The starting design is a nanobody modelled against an ABM domain-containing protein from Bacillales. Every structure and every change in binding described here comes from computer prediction, with nothing measured at the bench.

Target: MKNEQYVMELVLFKLKEGTDKDSFHKAAAELSDALQTQLPGFKERQLLHTSDETQWTDIVYWSDMQMAVAAMEKLKSVPAFQTFASMIDSKDIHLLHLIPVNLET

Starting nanobody: QVQLVESGGGLVQAGGSLRLSCAASGITVIDNYMGWYRQAPGKERELVAGIEAFTGSTYYADSVKGRFTISRDNAKNTVYLQMNSLKPEDTAVYYCAANDVRALYEWYWGQGTQVTVSS

Here is the predicted structure of the unmutated complex.
């Protein structure tokens, strides 16, 4: 990671009301498998939530900005992404692409 | 109904400049990722420049850095690509694109505008 350029994709969202959490966790895991096997430039993913599970954050690391933006187009045709995204309340989604600041001396 | 309409393409001499416009309707450019893509004959479509929703953070393909500038005018709901120091290898059809994460990551594409750079 040091001296390596990467992009962090940060997505904040809520689940649709009544979403089964076990189904969502399964869909999220299937998406992780698809990211690793099908998306060029994928590096790592971390899915997180607030203590009351009302707000979720999906963090995905990409090798560069071109790969992160290309993934946005490719993911629409990936069945695991379609399933995962169908459980998300689309009204409150926020997406950012972030560049790391090197703070090491 | 979302529409993206590109304009400003044409024939220009190498070293010249063009400004492309993308007028959006059915979405707001501030709420969406907006990008310019291009496709030359026999090549795959490639990202040229992008501007992120809300923050307006911009990024560029290495081949155009320092020569092209993406911008948006939220009042006119329009995205621009200022292309300076044009080269023959910039010849392509240029497409405006939008990604709406709030519409389940829907992509919208314009019909494209031809840019031809003669030597």
């Amino acid at each position: 990671m040091k001296n390596e350029q990467y992009v962090m994709e940060l997505v904040l969202f809520k689940l649709k009301e009544g979403t089964d959490k076990d189904s969502f966790h399964k869909a999220a895991a299937e998406l992780s498998d698809a990211l690793q096997t099908q998306l060029p430039g994928f590096k790592e993913r971390q899915l997180l939530h607030t203590s009351d599970e009302t707000q979720w954050t999906d963090i995905v690391y990409w090798s560069d900005m071109q790969m992160a933006v290309a993934a946005m187009e490719k993911l629409k045709s990936v069945p695991a992404f379609q399933t995962f995204a169908s459980m998300i309340d689309s009204k409150d989604i926020h997406l950012l692409h972030l560049i790391p600041v090197n703070l090491e001396t | 109904q979302v529409q993206l309409v590109e304009s400003g393409g044409g024939l220009v001499q190498a070293g010249g400049s063009l400004r492309l416009s993308c007028a959006a309707s059915g979405i707001t450019v501030i709420d969406n990722y907006m990008g310019w893509y291009r496709q030359a004959p026999g090549k795959e479509r490639e990202l040229v420049a992008g501007i992120e929703a809300f923050t307006g953070s911009t990024y560029y393909a290495d081949s155009v850095k320092g020569r092209f500038t993406i911008s948006r005018d939220n009042a006119k709901n329009t995205v621009y690509l200022q292309m300076n120091s044009l080269k023959p290898e910039d010849t392509a059809v240029y497409y405006c694109a939008a990604n709406d994460v709030r519409a389940l990551y829907e992509w919208y594409w314009g019909q494209g505008t031809q840019v031809t750079v003669s030597s």

Residues are numbered sequentially along each chain, without an antibody numbering scheme. The nanobody lies across the target's helices and the neighbouring strand. Its Tyr33 in CDR1, Leu47 in the framework and Tyr59 in CDR2 gather around the target's Val69, while Glu52 in CDR2 hydrogen-bonds to the target's His97. CDR3 does much of the rest, setting Val101 against Ile93 and Leu95, Leu104 against Ala85, Tyr105 against Phe81, and Trp107 against Met72 and Glu73. Two salt bridges join the nanobody's Arg45 and Glu106 to the target's Glu73 and Lys76, respectively.

Do Y33F and N99G together make a better binder, a worse one or an equivalent one? A better one, by prediction. Phe33 sheds a hydroxyl, keeping the target's Val69 but leaving Met72, and Gly99 in CDR3 also gives up Met72. Elsewhere, the nanobody's Leu47 backbone and Trp109 gain hydrogen bonds to Gln66 and Glu73, and Tyr105 reaches Leu95, though Tyr59 leaves Val69. Trimming may let the surfaces settle together, but neither substitution can take sole credit. Both enter the working design.

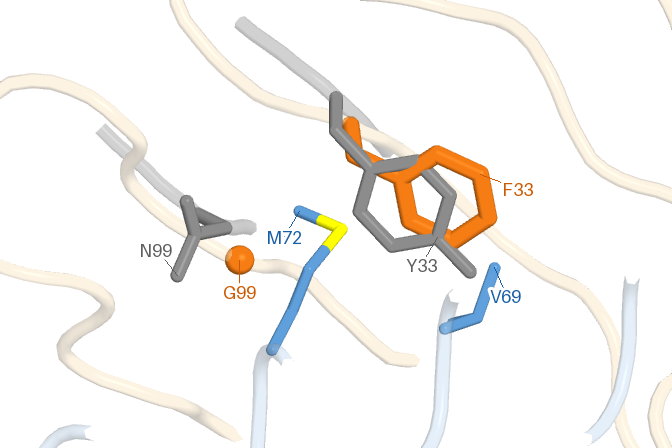
Y33F and N99G beside the target's Val69 and Met72, with old side chains gray, new ones orange and target residues blue. These views use one predicted model apiece and draw its polar contacts as dashes; only those that persist from model to model count as bonds in the text.

Does F33S compromise binding? Yes, severely, in the model. The ring of Phe33 rests on the target's Val69, and with serine no reliable binding arrangement emerges. A small polar side chain probably leaves this greasy patch uncovered.

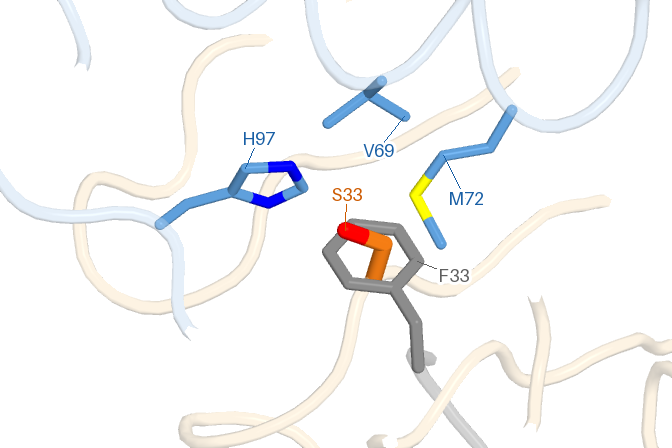
F33S with the target's Val69, Met72 and His97.

Which way does V101N shift affinity? Predicted affinity falls steeply. Val101 lies against the target's Ile93 and Leu95, whereas the asparagine variant finds no convincing fit. An amide is likely costly to bury between two hydrocarbon side chains.

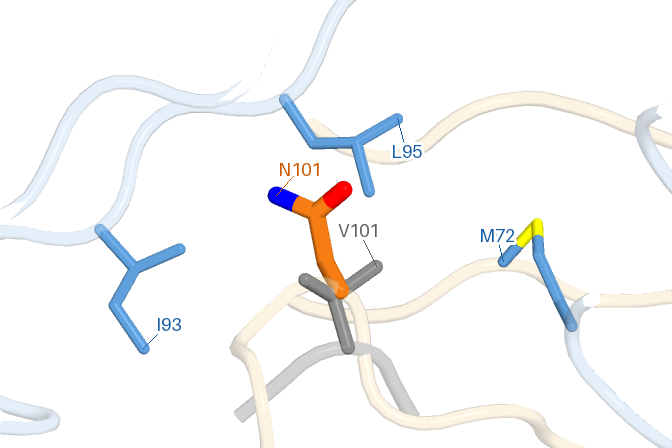
V101N with the target's Met72, Ile93 and Leu95.

What do Y59M and E106W do to the interaction? They loosen the modelled interaction greatly. Tyr59 touches the target's Met65, and Glu106 pairs with Lys76; with both replaced, the placement becomes uncertain. Tryptophan cannot form that salt bridge, but this trial cannot divide the blame.

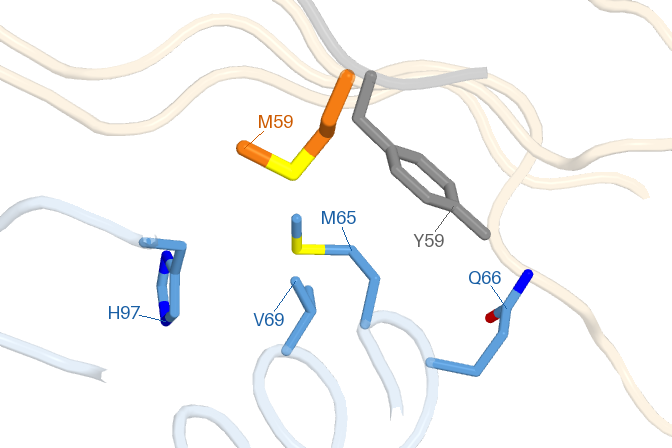
Y59M with the target's Met65, Gln66, Val69 and His97.

Is the Y105R variant better, worse or equivalent? It is predicted to bind worse. Tyr105 nestles among the target's Met72, Leu75, Phe81 and Leu95. Arginine keeps only Phe81 and adds a salt bridge to Glu9, while the nanobody's Trp109 loses its bond to Glu73. The new charge pair apparently fails to repay the cost of putting arginine in a hydrophobic pocket.

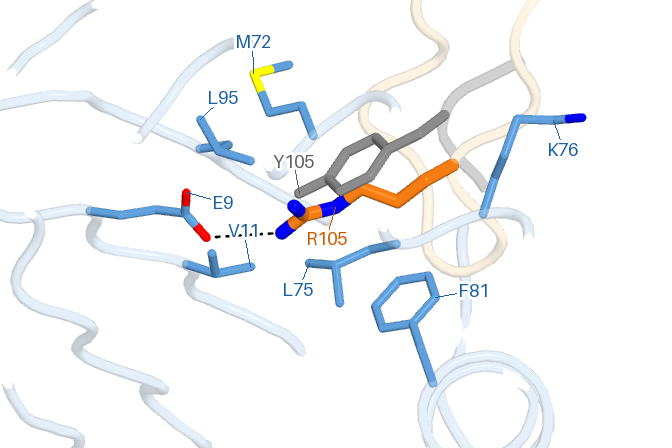
Y105R amid the target's Glu9, Met72, Leu75, Phe81 and Leu95.

Is binding harmed by F33E? Yes, the computed loss is large. Glutamate puts a charge where the ring meets the target's Val69, and no dependable complex results. As with serine, polarity seems ill suited here.

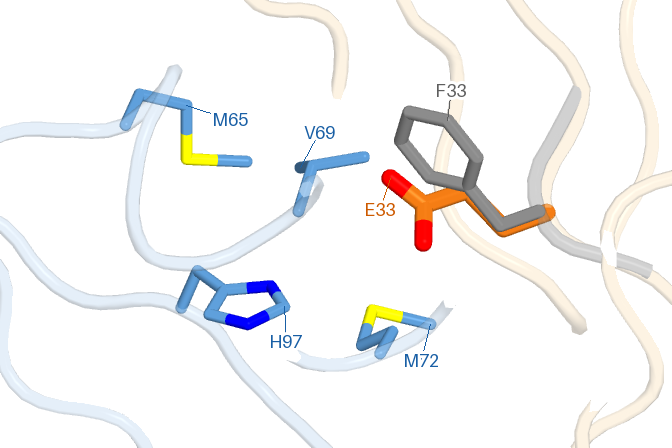
F33E laid onto the working design's pose, near the target's Met65, Val69, Met72 and His97.

In which direction does E106R move affinity? Sharply downward, the model says, with no trustworthy docking left. Glu106 forms a salt bridge with the target's Lys76, and arginine would bring like charges together. Both replacements tried here remove the acid, which suggests that the pairing matters.

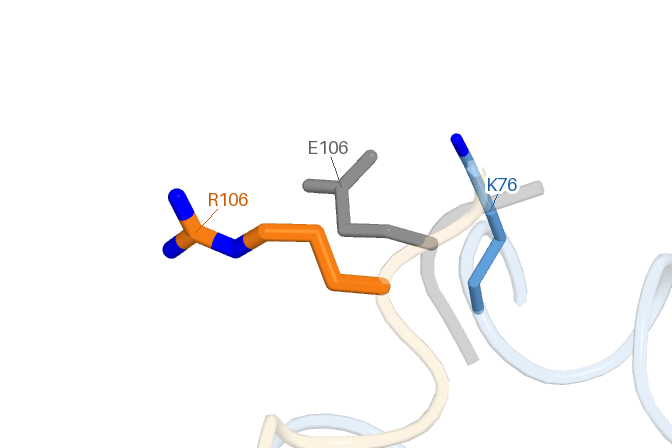
E106R beside the target's Lys76.

How do F33Y and V101Y affect the interaction? They are predicted to loosen it. Each tyrosine keeps its predecessor's contacts and adds the target's Met72. However, the nanobody's Tyr105 loses Met72 and Leu75, and Leu47 loses its backbone bond to Gln66. Crowding around Met72 is plausible, though we cannot assign it to either substitution. The working design keeps Phe33 and Val101.

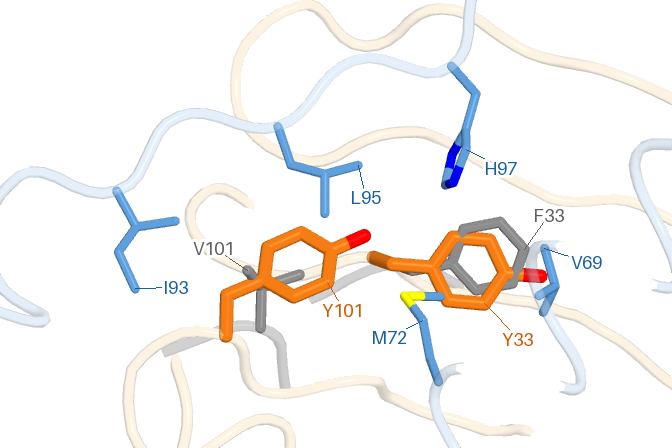
V101Y and F33Y with the target's Val69, Met72, Ile93 and Leu95.

Do R102T and L104F give a better, worse or equivalent binder? Roughly equivalent, as modelled. Arg102 only grazes the target around Ser90 to His94, and threonine just brushes Ser90. Phe104 extends leucine's contact with Ala85 to Phe81, Ile88, Ser90 and Ile93, and the nanobody's Phe33 picks up Met72. The broader packing brings no evident net gain, so neither substitution is kept.

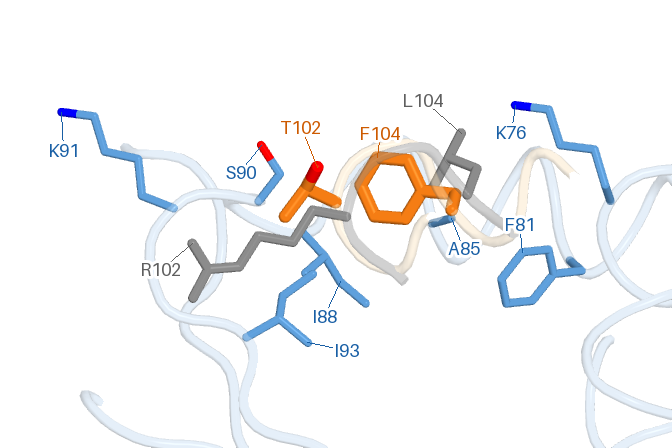
L104F and R102T with the target's Phe81, Ala85, Ile88, Ser90 and Ile93.

Does E52K undermine binding? Yes, predicted binding suffers badly. Glu52 hydrogen-bonds to the target's His97, and the lysine variant has no credible placement. Lysine reverses the charge and cannot accept a hydrogen bond as a carboxylate does.

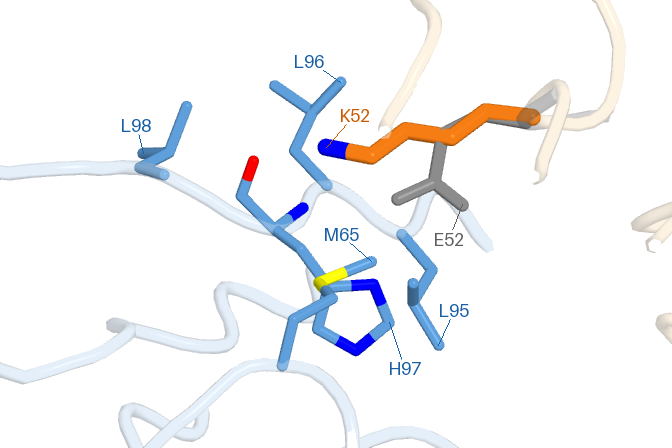
E52K laid onto the working design's pose, near the target's Leu95, Leu96 and His97.

Where does F33L send affinity? Downward, by prediction. Leu33 touches the target's Met72 instead of Val69. The nanobody's Tyr59 moves onto Val69 and Tyr37 bonds to Glu73, but the hydrogen bonds from Leu47 and Trp109 disappear. A nonpolar side chain seems enough to preserve docking, while the flat ring probably fits better.

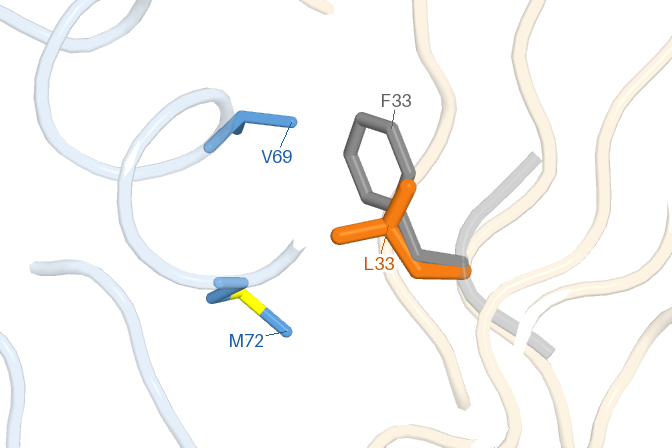
F33L with the target's Val69 and Met72.

What does E52N do to the interaction? It loosens it drastically in the model. With asparagine replacing the partner of the target's His97, the arrangement again becomes unreliable. Asparagine can hydrogen-bond, so this result and the lysine one suggest a need for glutamate's reach, its charge or both.

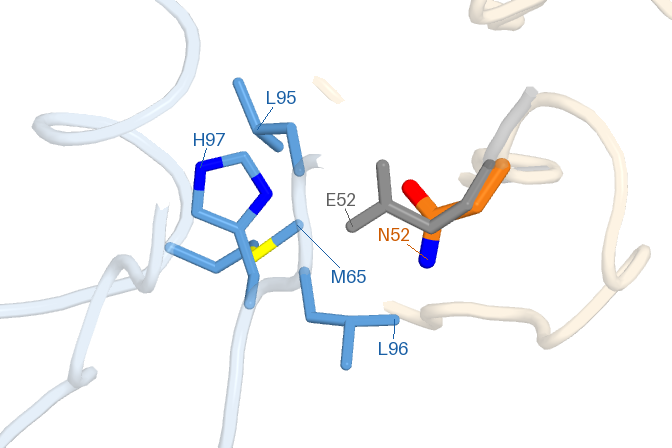
E52N laid onto the working design's pose, near the target's Leu95, Leu96 and His97.

Does Y105M leave the binder better, worse or equivalent? Better, according to the prediction. Methionine retains the target's Met72 and Phe81 and lets go of Leu75 and Leu95, while the nanobody's Phe33 gains Met72. The contacts alone do not explain the gain, but a flexible, uncharged chain may suit this pocket better than tyrosine or arginine. Met105 joins the working design.

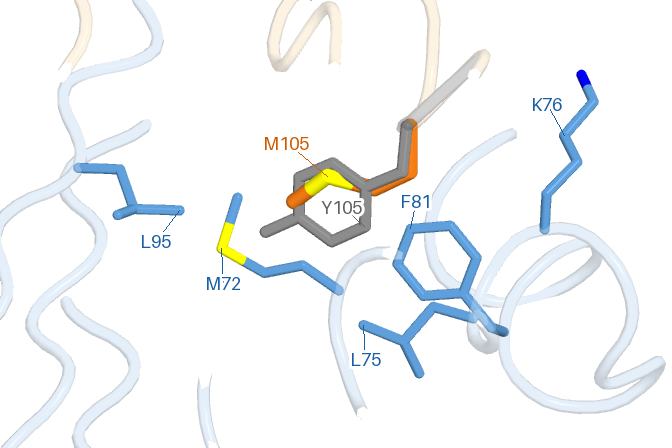
Y105M amid the target's Met72, Leu75, Phe81 and Leu95.

Do F33M and L104R compromise binding? Yes, heavily, by prediction. Phe33 covers the target's Val69 and Met72, and Leu104 rests on Ala85; the double variant has no convincing pose. Either the lost ring or the added charge could be responsible.

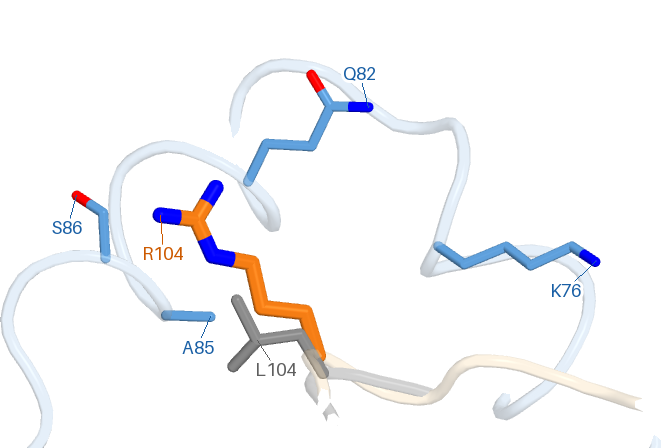
L104R with the target's Lys76, Gln82, Ala85 and Ser86.

Which way does L104R alone push affinity? Far downward, as computed. Replacing the leucine on the target's Ala85 is enough to make docking uncertain, so the previous trial says little about Met33. Since phenylalanine was tolerated alongside R102T, charge is a likelier problem than bulk.

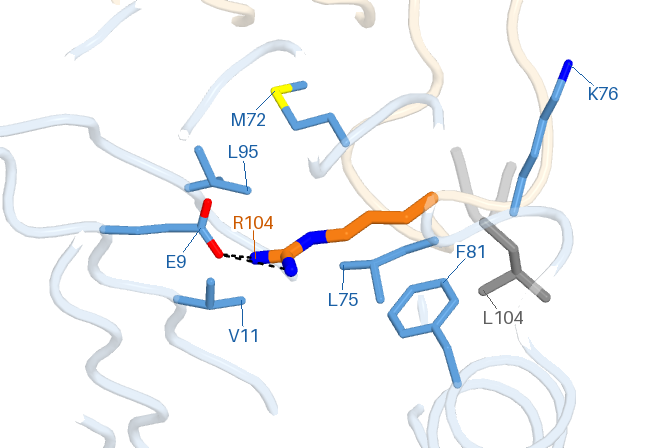
L104R with the target's Met72, Leu75, Lys76, Phe81 and Leu95.

What does N32A do to the interaction? It tightens the predicted interaction greatly. Neither asparagine nor alanine at this CDR1 position touches the target steadily. Yet the nanobody's Phe54 in CDR2 now meets Ile93 and His94, and its Arg102 backbone bonds to Ser90. In exchange, Arg102 loses a bond to the Ile93 backbone, Met105 leaves Phe81, and Trp107 leaves Val69. The effect looks indirect, perhaps a resettling of neighbouring loops. Ala32 is kept.

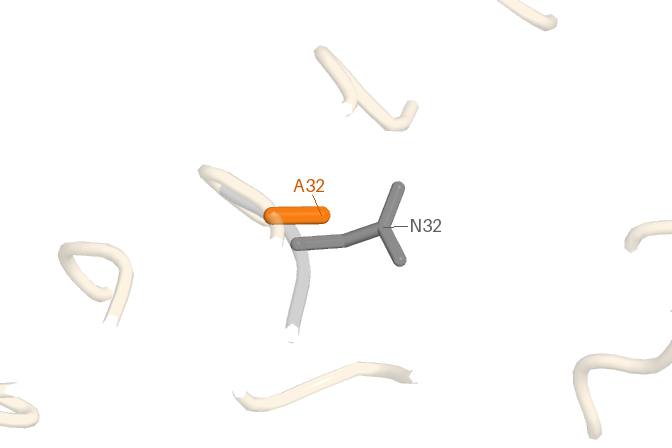
N32A, with no target residue close enough to be drawn.

The best design overall carries N32A, Y33F, N99G and Y105M. It is predicted to bind far better than the start, with a confidently modelled interface.

Final nanobody: QVQLVESGGGLVQAGGSLRLSCAASGITVIDAFMGWYRQAPGKERELVAGIEAFTGSTYYADSVKGRFTISRDNAKNTVYLQMNSLKPEDTAVYYCAAGDVRALMEWYWGQGTQVTVSS

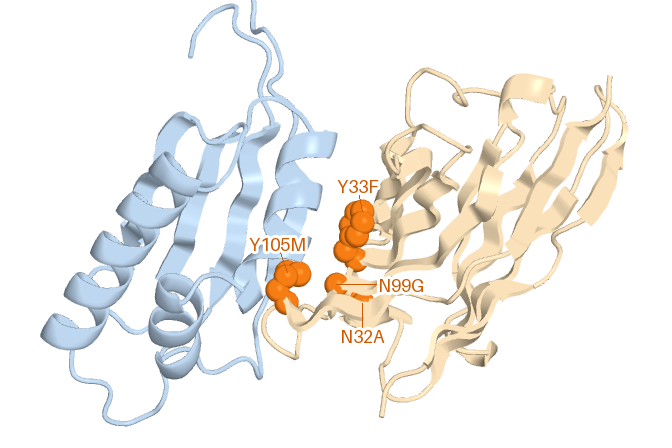
The final complex, with the target pale blue, the nanobody pale orange and side chains that differ from the start as orange spheres.

So what does this target want from a binder? The predictions favor a hydrophobic core, with phenylalanine at nanobody position 33 over the target's Val69 and Met72, a compact nonpolar residue at 101 against Ile93 and Leu95, a nonpolar one at 104 on Ala85, and methionine at 105 by Met72. Around it, they favor glutamates at 52 and 106, facing the target's His97 and Lys76. They also favor alanine at 32 and glycine at 99, although the glycine was never tested alone. The substitutions to avoid are small polar or charged residues in the core and replacements for either glutamate, and extra contacts are no guarantee of better predicted binding.